Interviewer: The target is an EthD domain-containing protein from Herpotrichiellaceae, possibly a single domain of it: MPYITMVAYPDTPTATFDEEYYVHKHLPMVFQQWEMYGLLDWKVIKFDKNPGDSRPYIAASYMTWNSAESFKTATATDSMVLMIEDLKNFSNIEPVFLNGSIIGSR

The starting binder is a nanobody, with both chains numbered sequentially: QVQLVESGGGLVQAGGSLRLSCAASRSIYIPLRMGWYRQAPGKQRELVADIKLLGKTNYADSVKGRFTIARDNAKNTAYLQMNSLKPEDTAVYYCNALVFDPNLEDLWGQGTQVTVSS

Structure prediction before any mutation:
């Protein structure tokens, strides 16, 4: 069953986020490291502001895995250290992680 | 199976120092958050300190300025430096970790006794 992981970056007054690095350096490196473990694709969402000029999150990645077990295996490898260390190269934001199974689609 | 291994507790006189360690099993991914809770007899378990992935820290008001939390992601280990200890710091200290688990359940250590004598 496909499994979805999201990494979301909260919008705060002091937040910095380099979307060019994220899209062109970080996510390609993640895919290079984790494709062999069943990471199928990734997308990055840049969020629009809500009415009233607010938004809870600046951006998020949306990744599809062939299974939850594949995700668990990938994150238990030394490449996870590489990914965590790379976070500071594009953001000062502590990310929020949201994971789950797809329970409906078209 | 994920495990947390705690060390560093003991008996110390007021004004003294202790350093707690908590290591997560090398068979798990890096914890999203690591920290300590404490529980004194007859009281509820309370957060002492935690530290997030990029090093953002959170401390209970009662320990600010006296305790320092740090983490070493390469070793999956967190450390709690406890200085200027007071008798009211006496408690069982439990390591806590939030890991990349599909269910995102917290993990808990066995607890280590810290006793501060006057």
């Amino acid at each position: 069953m496909p499994y979805i992981t999201m990494v979301a970056y909260p919008d705060t007054p002091t937040a910095t986020f380099d979307e060019e690095y994220y899209v062109h350096k970080h996510l390609p490196m993640v895919f290079q490291q984790w494709e062999m473990y069943g990471l199928l694709d990734w997308k990055v969402i840049k969020f629009d502001k809500n009415p009233g000029d607010s938004r809870p999150y600046i951006a998020a990645s949306y990744m599809t895995w062939n299974s939850a077990e594949s995700f668990k295996t990938a994150t238990a490898t030394d490449s996870m250290v590489l990914m965590i260390e790379d976070l500071k190269n594009f953001s000062n934001i502590e990310p929020v992680f949201l994971n789950g199974s797809i329970i409906g689609s078209r | 199976q994920v495990q947390l291994v705690e060390s560093g507790g003991g008996l110390v006189q007021a004004g003294g120092s202790l350093r707690l360690s908590c290591a997560a099993s090398r068979s798990i991914y890096i914890p999203l958050r690591m920290g300590w809770y404490r529980q004194a007899p007859g009281k509820q378990r309370e957060l002492v300190a935690d530290i997030k992935l990029l090093g953002k820290t959170n401390y209970a008001d009662s320990v600010k300025g006296r305790f320092t939390i740090a983490r070493d992601n390469a070793k999956n280990t967190a450390y709690l430096q406890m200085n200027s200890l007071k008798p009211e710091d006496t408690a069982v200290y439990y390591c806590n970790a939030l890991v990349f688990d599909p269910n995102l359940e917290d993990l808990w250590g066995q607890g280590t006794q810290v006793t501060v004598s006057s």

How does it sit?

Designer: All structures and outcomes here are model predictions, untested by experiment. The binder's CDR1 lies on a helical stretch of the target, with Tyr29 against Thr75 and Ala76, and Ile30 against Met80, Val81 and Ile84. Binder Leu32 and CDR3's Phe100 meet Phe97 on a target strand. In CDR2, the backbone from Leu53 to Lys56 hydrogen-bonds to the target's loop residue Glu94. Throughout, substituted residues are the binder's, and their partners are the target's.

Interviewer: Taking this as the baseline, what about asparagine in place of Tyr29 and valine in place of Leu53?

Designer: Tyr29 rests on Thr75 and Ala76, Leu53 on Ile84 and Phe97. The mutant is predicted to impair binding. No reliable pose emerges, so contacts cannot explain why.

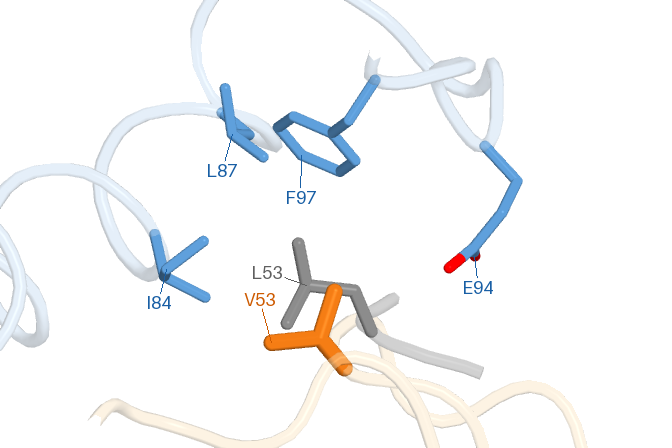
Valine in place of Leu53 near Ile84, Glu94 and Phe97, with the old side chain gray, the new one orange and target residues blue. These views use one predicted model apiece and draw its polar contacts as dashes; the discussion ignores those that don't recur across predictions.

Interviewer: And serine in place of Tyr29, with tyrosine in place of Gly55?

Designer: Tyr29 covers Thr75 and Ala76, while Gly55 bonds to Glu94. Predicted affinity is essentially unchanged. Ser29 hydrogen-bonds to Thr75 and Tyr55 to Glu85, but lost packing, including binder Ile30 against Ile84, may offset that. The baseline stays.

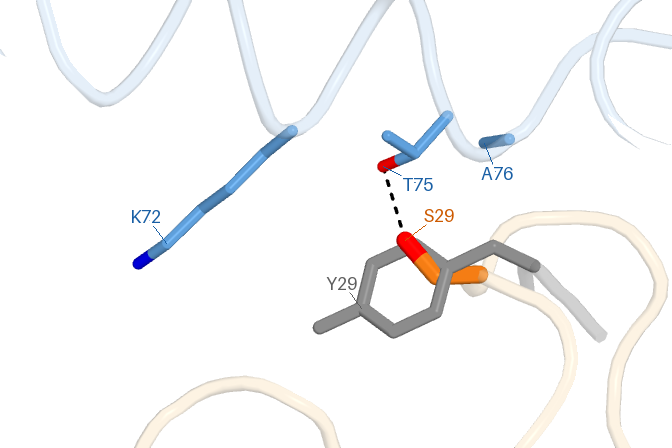
Serine in place of Tyr29, beside Lys72, Thr75 and Ala76.

Interviewer: Arginine in place of Leu53, and asparagine in place of Leu104?

Designer: Leu53 contacts Ile84 and Phe97; Leu104, in CDR3, only grazes Asn99. Predicted affinity is far lower, with no dependable pose. Burying a charge against hydrophobic side chains is the likelier problem.

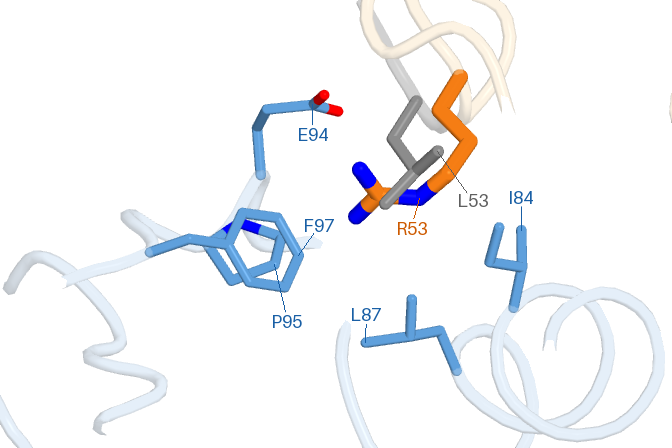
Arginine in place of Leu53, with Ile84, Leu87 and Phe97.

Interviewer: What of leucine in place of Ser27, arginine in place of Leu32 and tyrosine in place of Phe100?

Designer: Ser27 brushes Ala76, Leu32 meets Phe97, and Phe100 nestles among Phe71, Thr75, Met80 and Phe97. Together these are predicted to impair binding. The pose is uncertain, but a charge and a hydroxyl may suit that oily patch poorly.

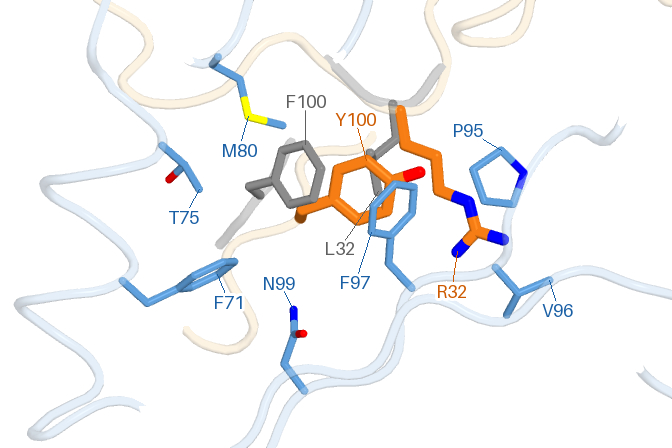
Tyrosine in place of Phe100 and arginine in place of Leu32, overlaid on the earlier pose near Phe71, Met80 and Phe97.

Interviewer: Phenylalanine in place of Ile30, valine in place of Leu53 and leucine in place of Phe100?

Designer: Ile30 touches Met80, Val81 and Ile84; the other two flank Phe97. This mutant is predicted to improve binding and becomes the baseline. Phe30 lies on Met80 and Ile84, Val53 keeps Ile84 and the Glu94 bond, and Leu100 meets Phe71 and Phe97. Binder Tyr29 shifts from Ala76 to Lys72. Redistributing hydrophobic bulk may improve the fit, though no substitution earns the credit alone.

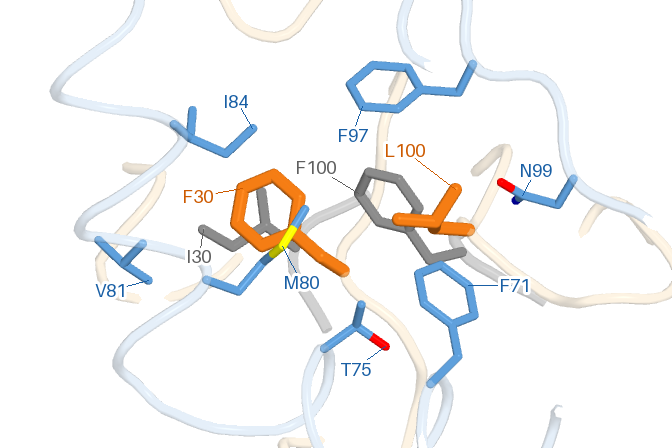
Leucine in place of Phe100 and phenylalanine in place of Ile30, with Phe71, Met80, Ile84 and Phe97.

Interviewer: Next, histidine in place of Leu54 and phenylalanine in place of Leu100?

Designer: Leu54 sits against Leu87, Ile93 and Glu94, and Leu100 against Phe71 and Phe97. Predicted affinity is much lower, and the pose is unresolved. The starting design accommodates Phe100, so I suspect the polar histidine, although Phe100 could also crowd the binder's new Phe30.

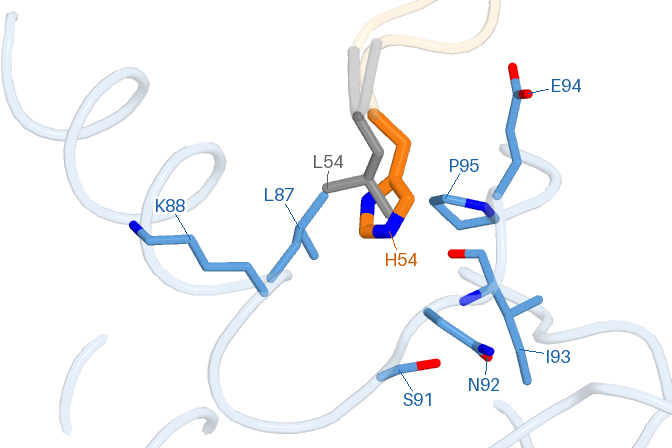
Histidine in place of Leu54, near Leu87, Ile93 and Glu94.

Interviewer: How about leucine in place of Phe30, lysine in place of Leu32 and serine in place of Pro102?

Designer: Phe30 covers Met80 and Ile84, Leu32 touches Phe97, and CDR3's Pro102 skims Tyr3 and Ala68. The combination is predicted to impair binding. Leu30 keeps the same partners, Ser102 grazes Asn99, and Lys32 lies along Phe97, bonding to its backbone. That bond may not repay stripping water from a charged group.

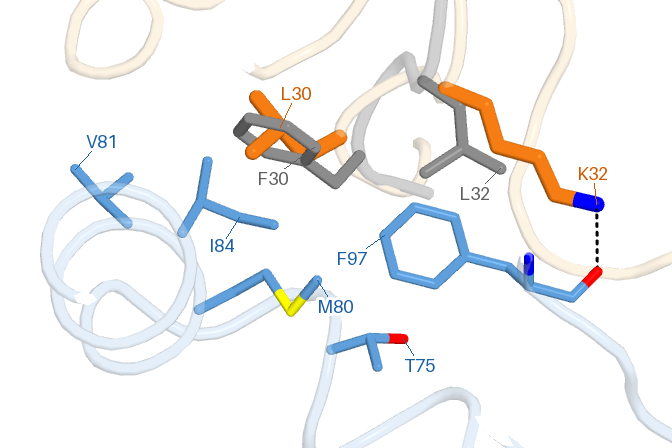
Leucine in place of Phe30 and lysine in place of Leu32, with Met80, Ile84 and Phe97.

Interviewer: Lysine in place of Tyr29, and glycine in place of Lys56?

Designer: Tyr29 leans on Lys72; Lys56 both presses against Glu94 and bonds to it. Predicted affinity is lower. Lys29 forms a salt bridge with Asp78, while Gly56 keeps only the backbone bond. Lost side-chain contact and a looser CDR2 may outweigh the bridge.

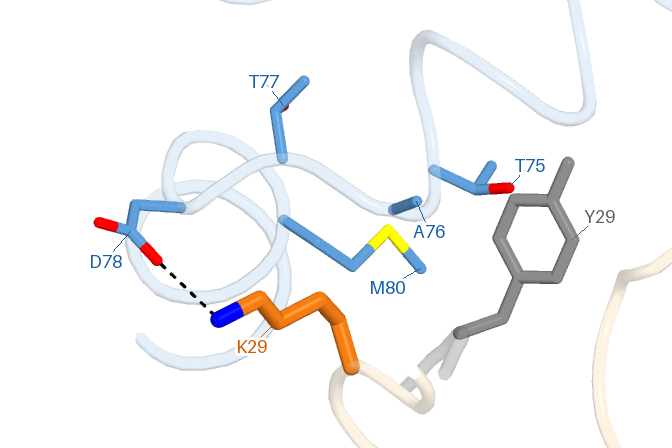
Lysine in place of Tyr29 near Thr75, Ala76 and Asp78, with the old binder overlaid on the new pose.

Interviewer: Phenylalanine in place of Tyr29, plus glutamine in place of Pro102?

Designer: Tyr29 contacts Lys72, and Pro102 is just within reach of Tyr3 and Ala68. Predicted binding hardly moves, so the baseline stands. Both replacements keep those partners, suggesting the tyrosine hydroxyl adds little here.

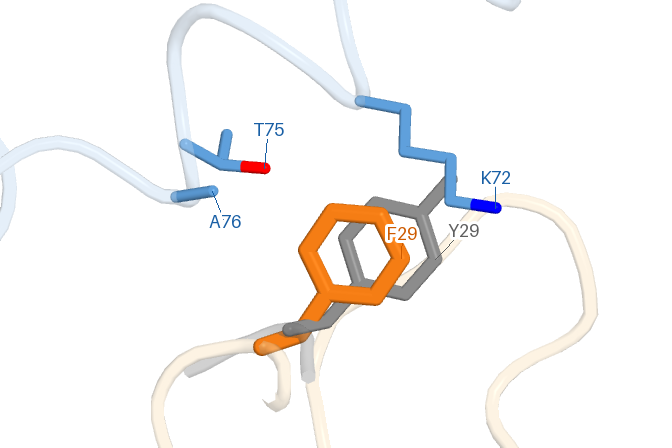
Phenylalanine in place of Tyr29, beside Lys72, Thr75 and Ala76.

Interviewer: Consider tyrosine in place of Phe30, alanine in place of Leu32 and histidine in place of Leu54.

Designer: These positions meet Met80 and Ile84, Phe97, and Leu87 and Ile93, respectively. The mutant is predicted to impair binding severely. No pose is trustworthy, but each change reduces hydrophobic character at a nonpolar contact.

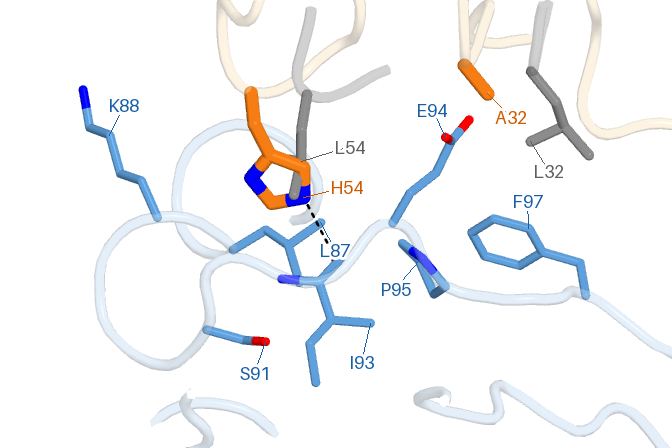
Histidine in place of Leu54 and alanine in place of Leu32, with Leu87, Ile93 and Phe97.

Interviewer: Leucine in place of Phe30, with serine in place of Val53?

Designer: Both original residues touch Ile84, and Phe30 also reaches Met80. Predicted affinity is far lower, without a settled pose. Leu30 holds its contacts in an earlier mutant, which points toward serine leaving Ile84 poorly covered.

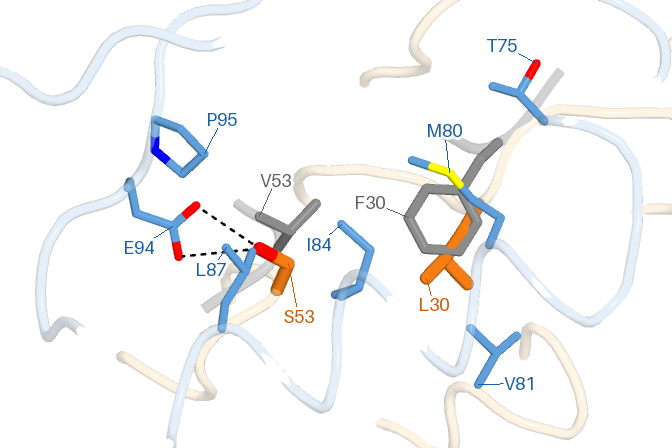
Leucine in place of Phe30 and serine in place of Val53, around Met80, Ile84 and Glu94.

Interviewer: Asparagine in place of both Lys52 and Val53?

Designer: CDR2's Lys52 lies against Glu94, and Val53 against Ile84. This is predicted to impair binding sharply. The placement is unclear, but the mutant removes a positive charge near a glutamate and puts an amide by an isoleucine; either could hurt.

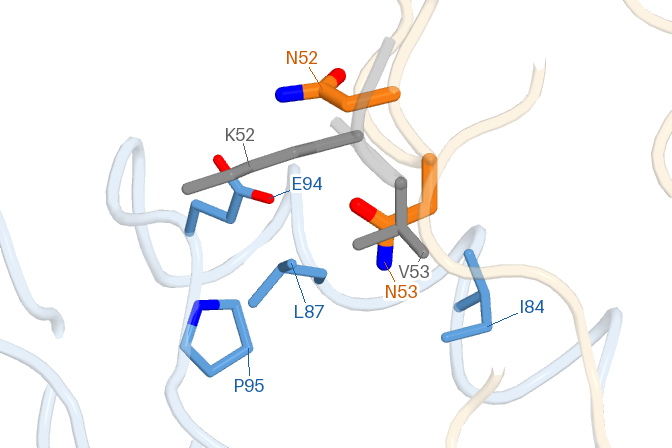
Asparagine in place of Val53 and Lys52, near Ile84 and Glu94.

Interviewer: Leucine in place of Tyr29, asparagine in place of Leu54 and histidine in place of Lys56?

Designer: Tyr29 meets Lys72, Leu54 meets Leu87 and Ile93, and Lys56 meets Glu94. Predicted affinity is much lower, with no convincing pose. Asparagine resembles leucine in size, so its polarity is a plausible cause, though the other substitutions may contribute.

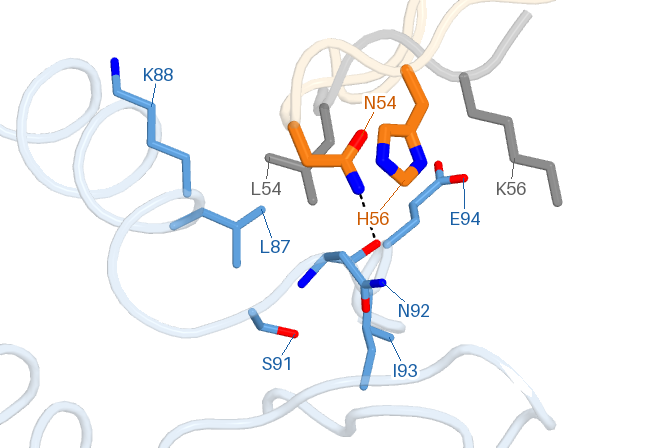
Asparagine in place of Leu54 and histidine in place of Lys56, with Leu87, Ile93 and Glu94.

Interviewer: Isoleucine in place of Leu32, and phenylalanine in place of Val53?

Designer: Leu32 rests on Phe97, Val53 on Ile84. The pair is predicted to impair binding. Ile32 keeps Phe97, Phe53 spreads across Ile84, Pro95 and Phe97, and binder Asp101 gains a salt bridge with Lys72. These richer contacts don't explain the loss; perhaps the ring is too bulky.

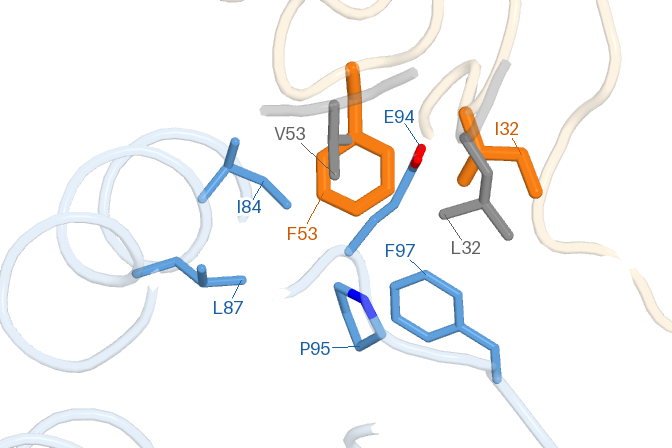
Phenylalanine in place of Val53 and isoleucine in place of Leu32, with Ile84, Pro95 and Phe97.

Interviewer: Lysine in place of Phe30, and isoleucine in place of Leu100?

Designer: Phe30 lies over Met80 and Ile84, Leu100 over Phe71 and Phe97. Predicted affinity is far lower, and no clear pose remains. A charge on that hydrophobic helix face is probably costly, and isoleucine's branching might also fit badly.

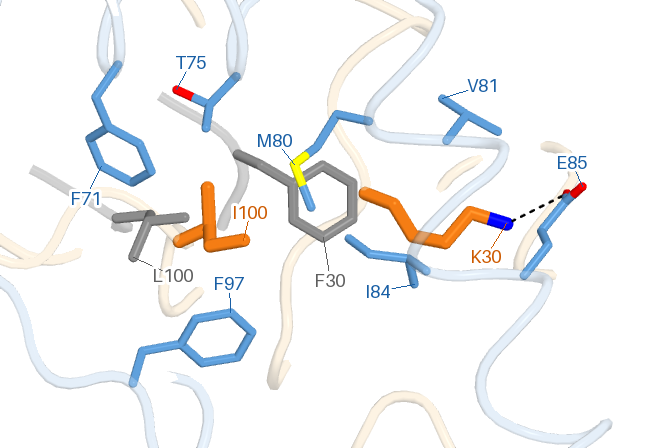
Isoleucine in place of Leu100 and lysine in place of Phe30, near Phe71, Met80, Ile84 and Phe97.

Interviewer: Serine in place of both Val53 and Leu100?

Designer: Val53 covers Ile84, and Leu100 covers Phe71 and Phe97. The mutant is predicted to impair binding greatly. Its pose is indeterminate; serines are presumably too small and polar for these surfaces.

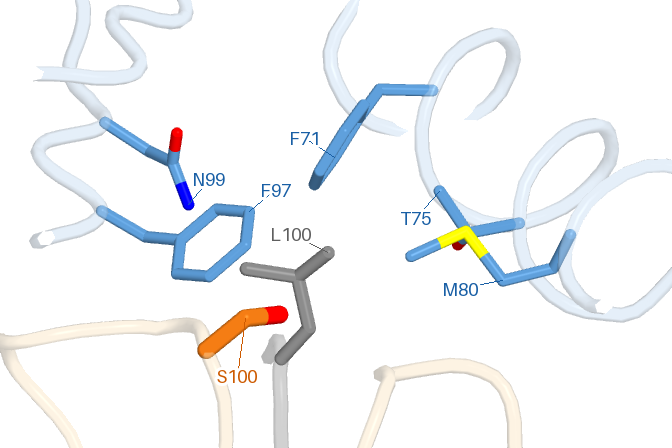
Serine in place of Leu100, with Phe71, Met80 and Phe97.

Interviewer: Glycine in place of Ile28, and isoleucine in place of Leu32?

Designer: Ile28, in CDR1, has no lasting target contact, while Leu32 touches Phe97. Predicted affinity is higher, making this the baseline. Gly28 skims Lys72, Thr75 and Ala76, and Ile32 retains Phe97. Elsewhere, binder Val53 reaches Pro95, Leu54 reaches Asn92, and the Pro102 backbone bonds to Tyr3. Glycine may let CDR1 settle closer, though its effect isn't isolated.

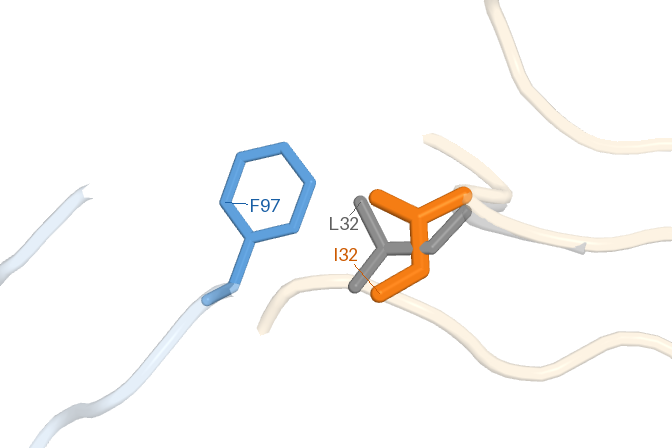
Isoleucine in place of Leu32, beside Phe97.

Interviewer: Asparagine in place of Tyr29, with serine in place of Asp101?

Designer: Tyr29 now hydrogen-bonds to Lys72 and leans on it; CDR3's Asp101 grazes Phe71 and Asn99. These substitutions are predicted to improve binding and join the baseline. Asn29 bonds to Thr75 and the Lys72 backbone and touches Ala76, while Ser101 stays peripheral. Binder Phe30 gains Val81 and Leu100 bonds to Thr75, though Pro102 loses its Tyr3 bond. Asn29 also appears in the first mutant, with lower predicted affinity, so its value probably depends on its neighbors.

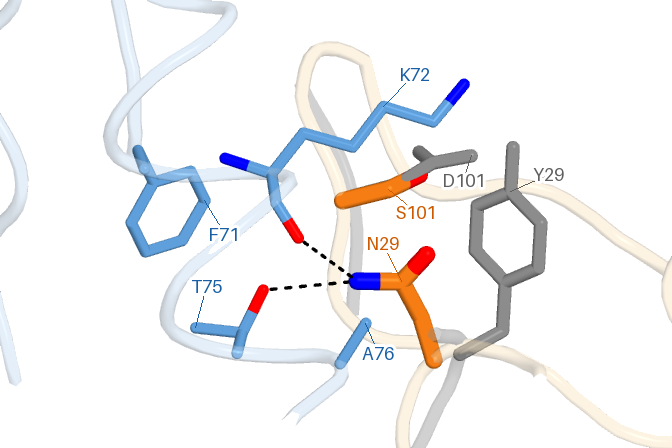
Asparagine in place of Tyr29 and serine in place of Asp101, with Phe71, Lys72, Thr75 and Ala76.

Interviewer: Leucine in place of both Gly28 and Phe30, and asparagine in place of Leu54?

Designer: Gly28 brushes Ala76, Phe30 spans Met80, Val81 and Ile84, and Leu54 contacts Leu87, Lys88 and Asn92 through Glu94. Predicted affinity is much lower, with no credible pose. A polar residue at 54 is again suspect, though stiffening CDR1 may matter too.

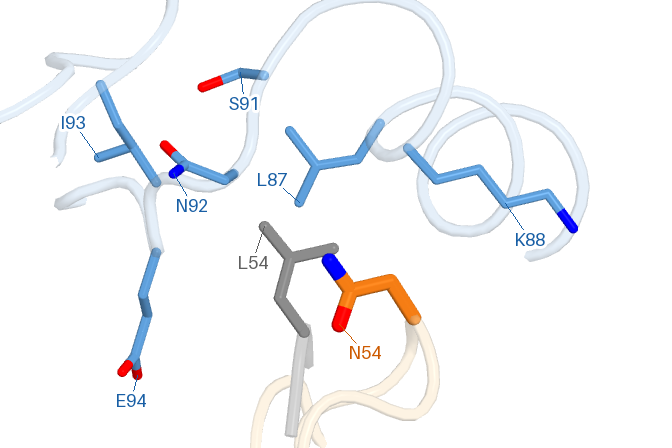
Asparagine in place of Leu54, near Leu87, Lys88, Ile93 and Glu94.

Interviewer: Which design comes out best overall?

Designer: The one carrying Gly28, Asn29, Phe30, Ile32, Val53, Leu100 and Ser101, with a confidently modelled interface and far higher predicted affinity than the start: QVQLVESGGGLVQAGGSLRLSCAASRSGNFPIRMGWYRQAPGKQRELVADIKVLGKTNYADSVKGRFTIARDNAKNTAYLQMNSLKPEDTAVYYCNALVLSPNLEDLWGQGTQVTVSS

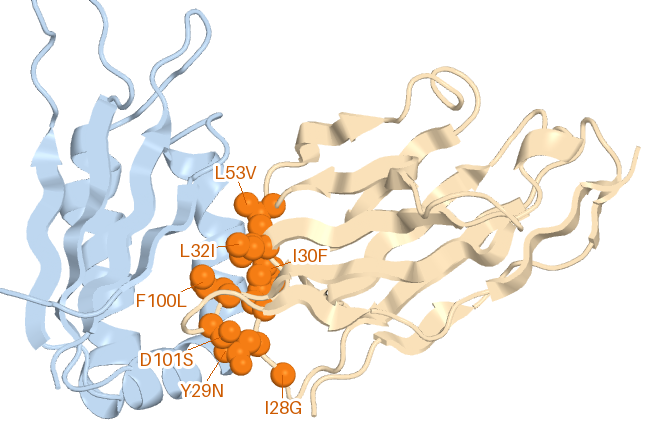
The final complex, with the target pale blue, the binder pale orange and side chains that differ from the start as orange spheres.

Interviewer: So what does this target want from a binder?

Designer: The predictions favor well-fitted hydrophobic side chains at the center: phenylalanine at binder position 30 over Met80, Val81 and Ile84; isoleucine at 32 and leucine at 100 around Phe97; valine at 53 on Ile84; and leucine at 54 against Leu87 and Ile93. They retain CDR2's backbone bonds to Glu94, with Lys52 and Lys56 alongside. At the edge, they favor glycine at 28, asparagine at 29 bonding to Lys72 and Thr75, and serine at 101, while binder Arg26 forms a salt bridge with Asp78.

They disfavor charged or polar side chains at 30, 32, 53, 54 and 100, and probably a large ring at 53. Since every mutant combines substitutions, these preferences are inferences.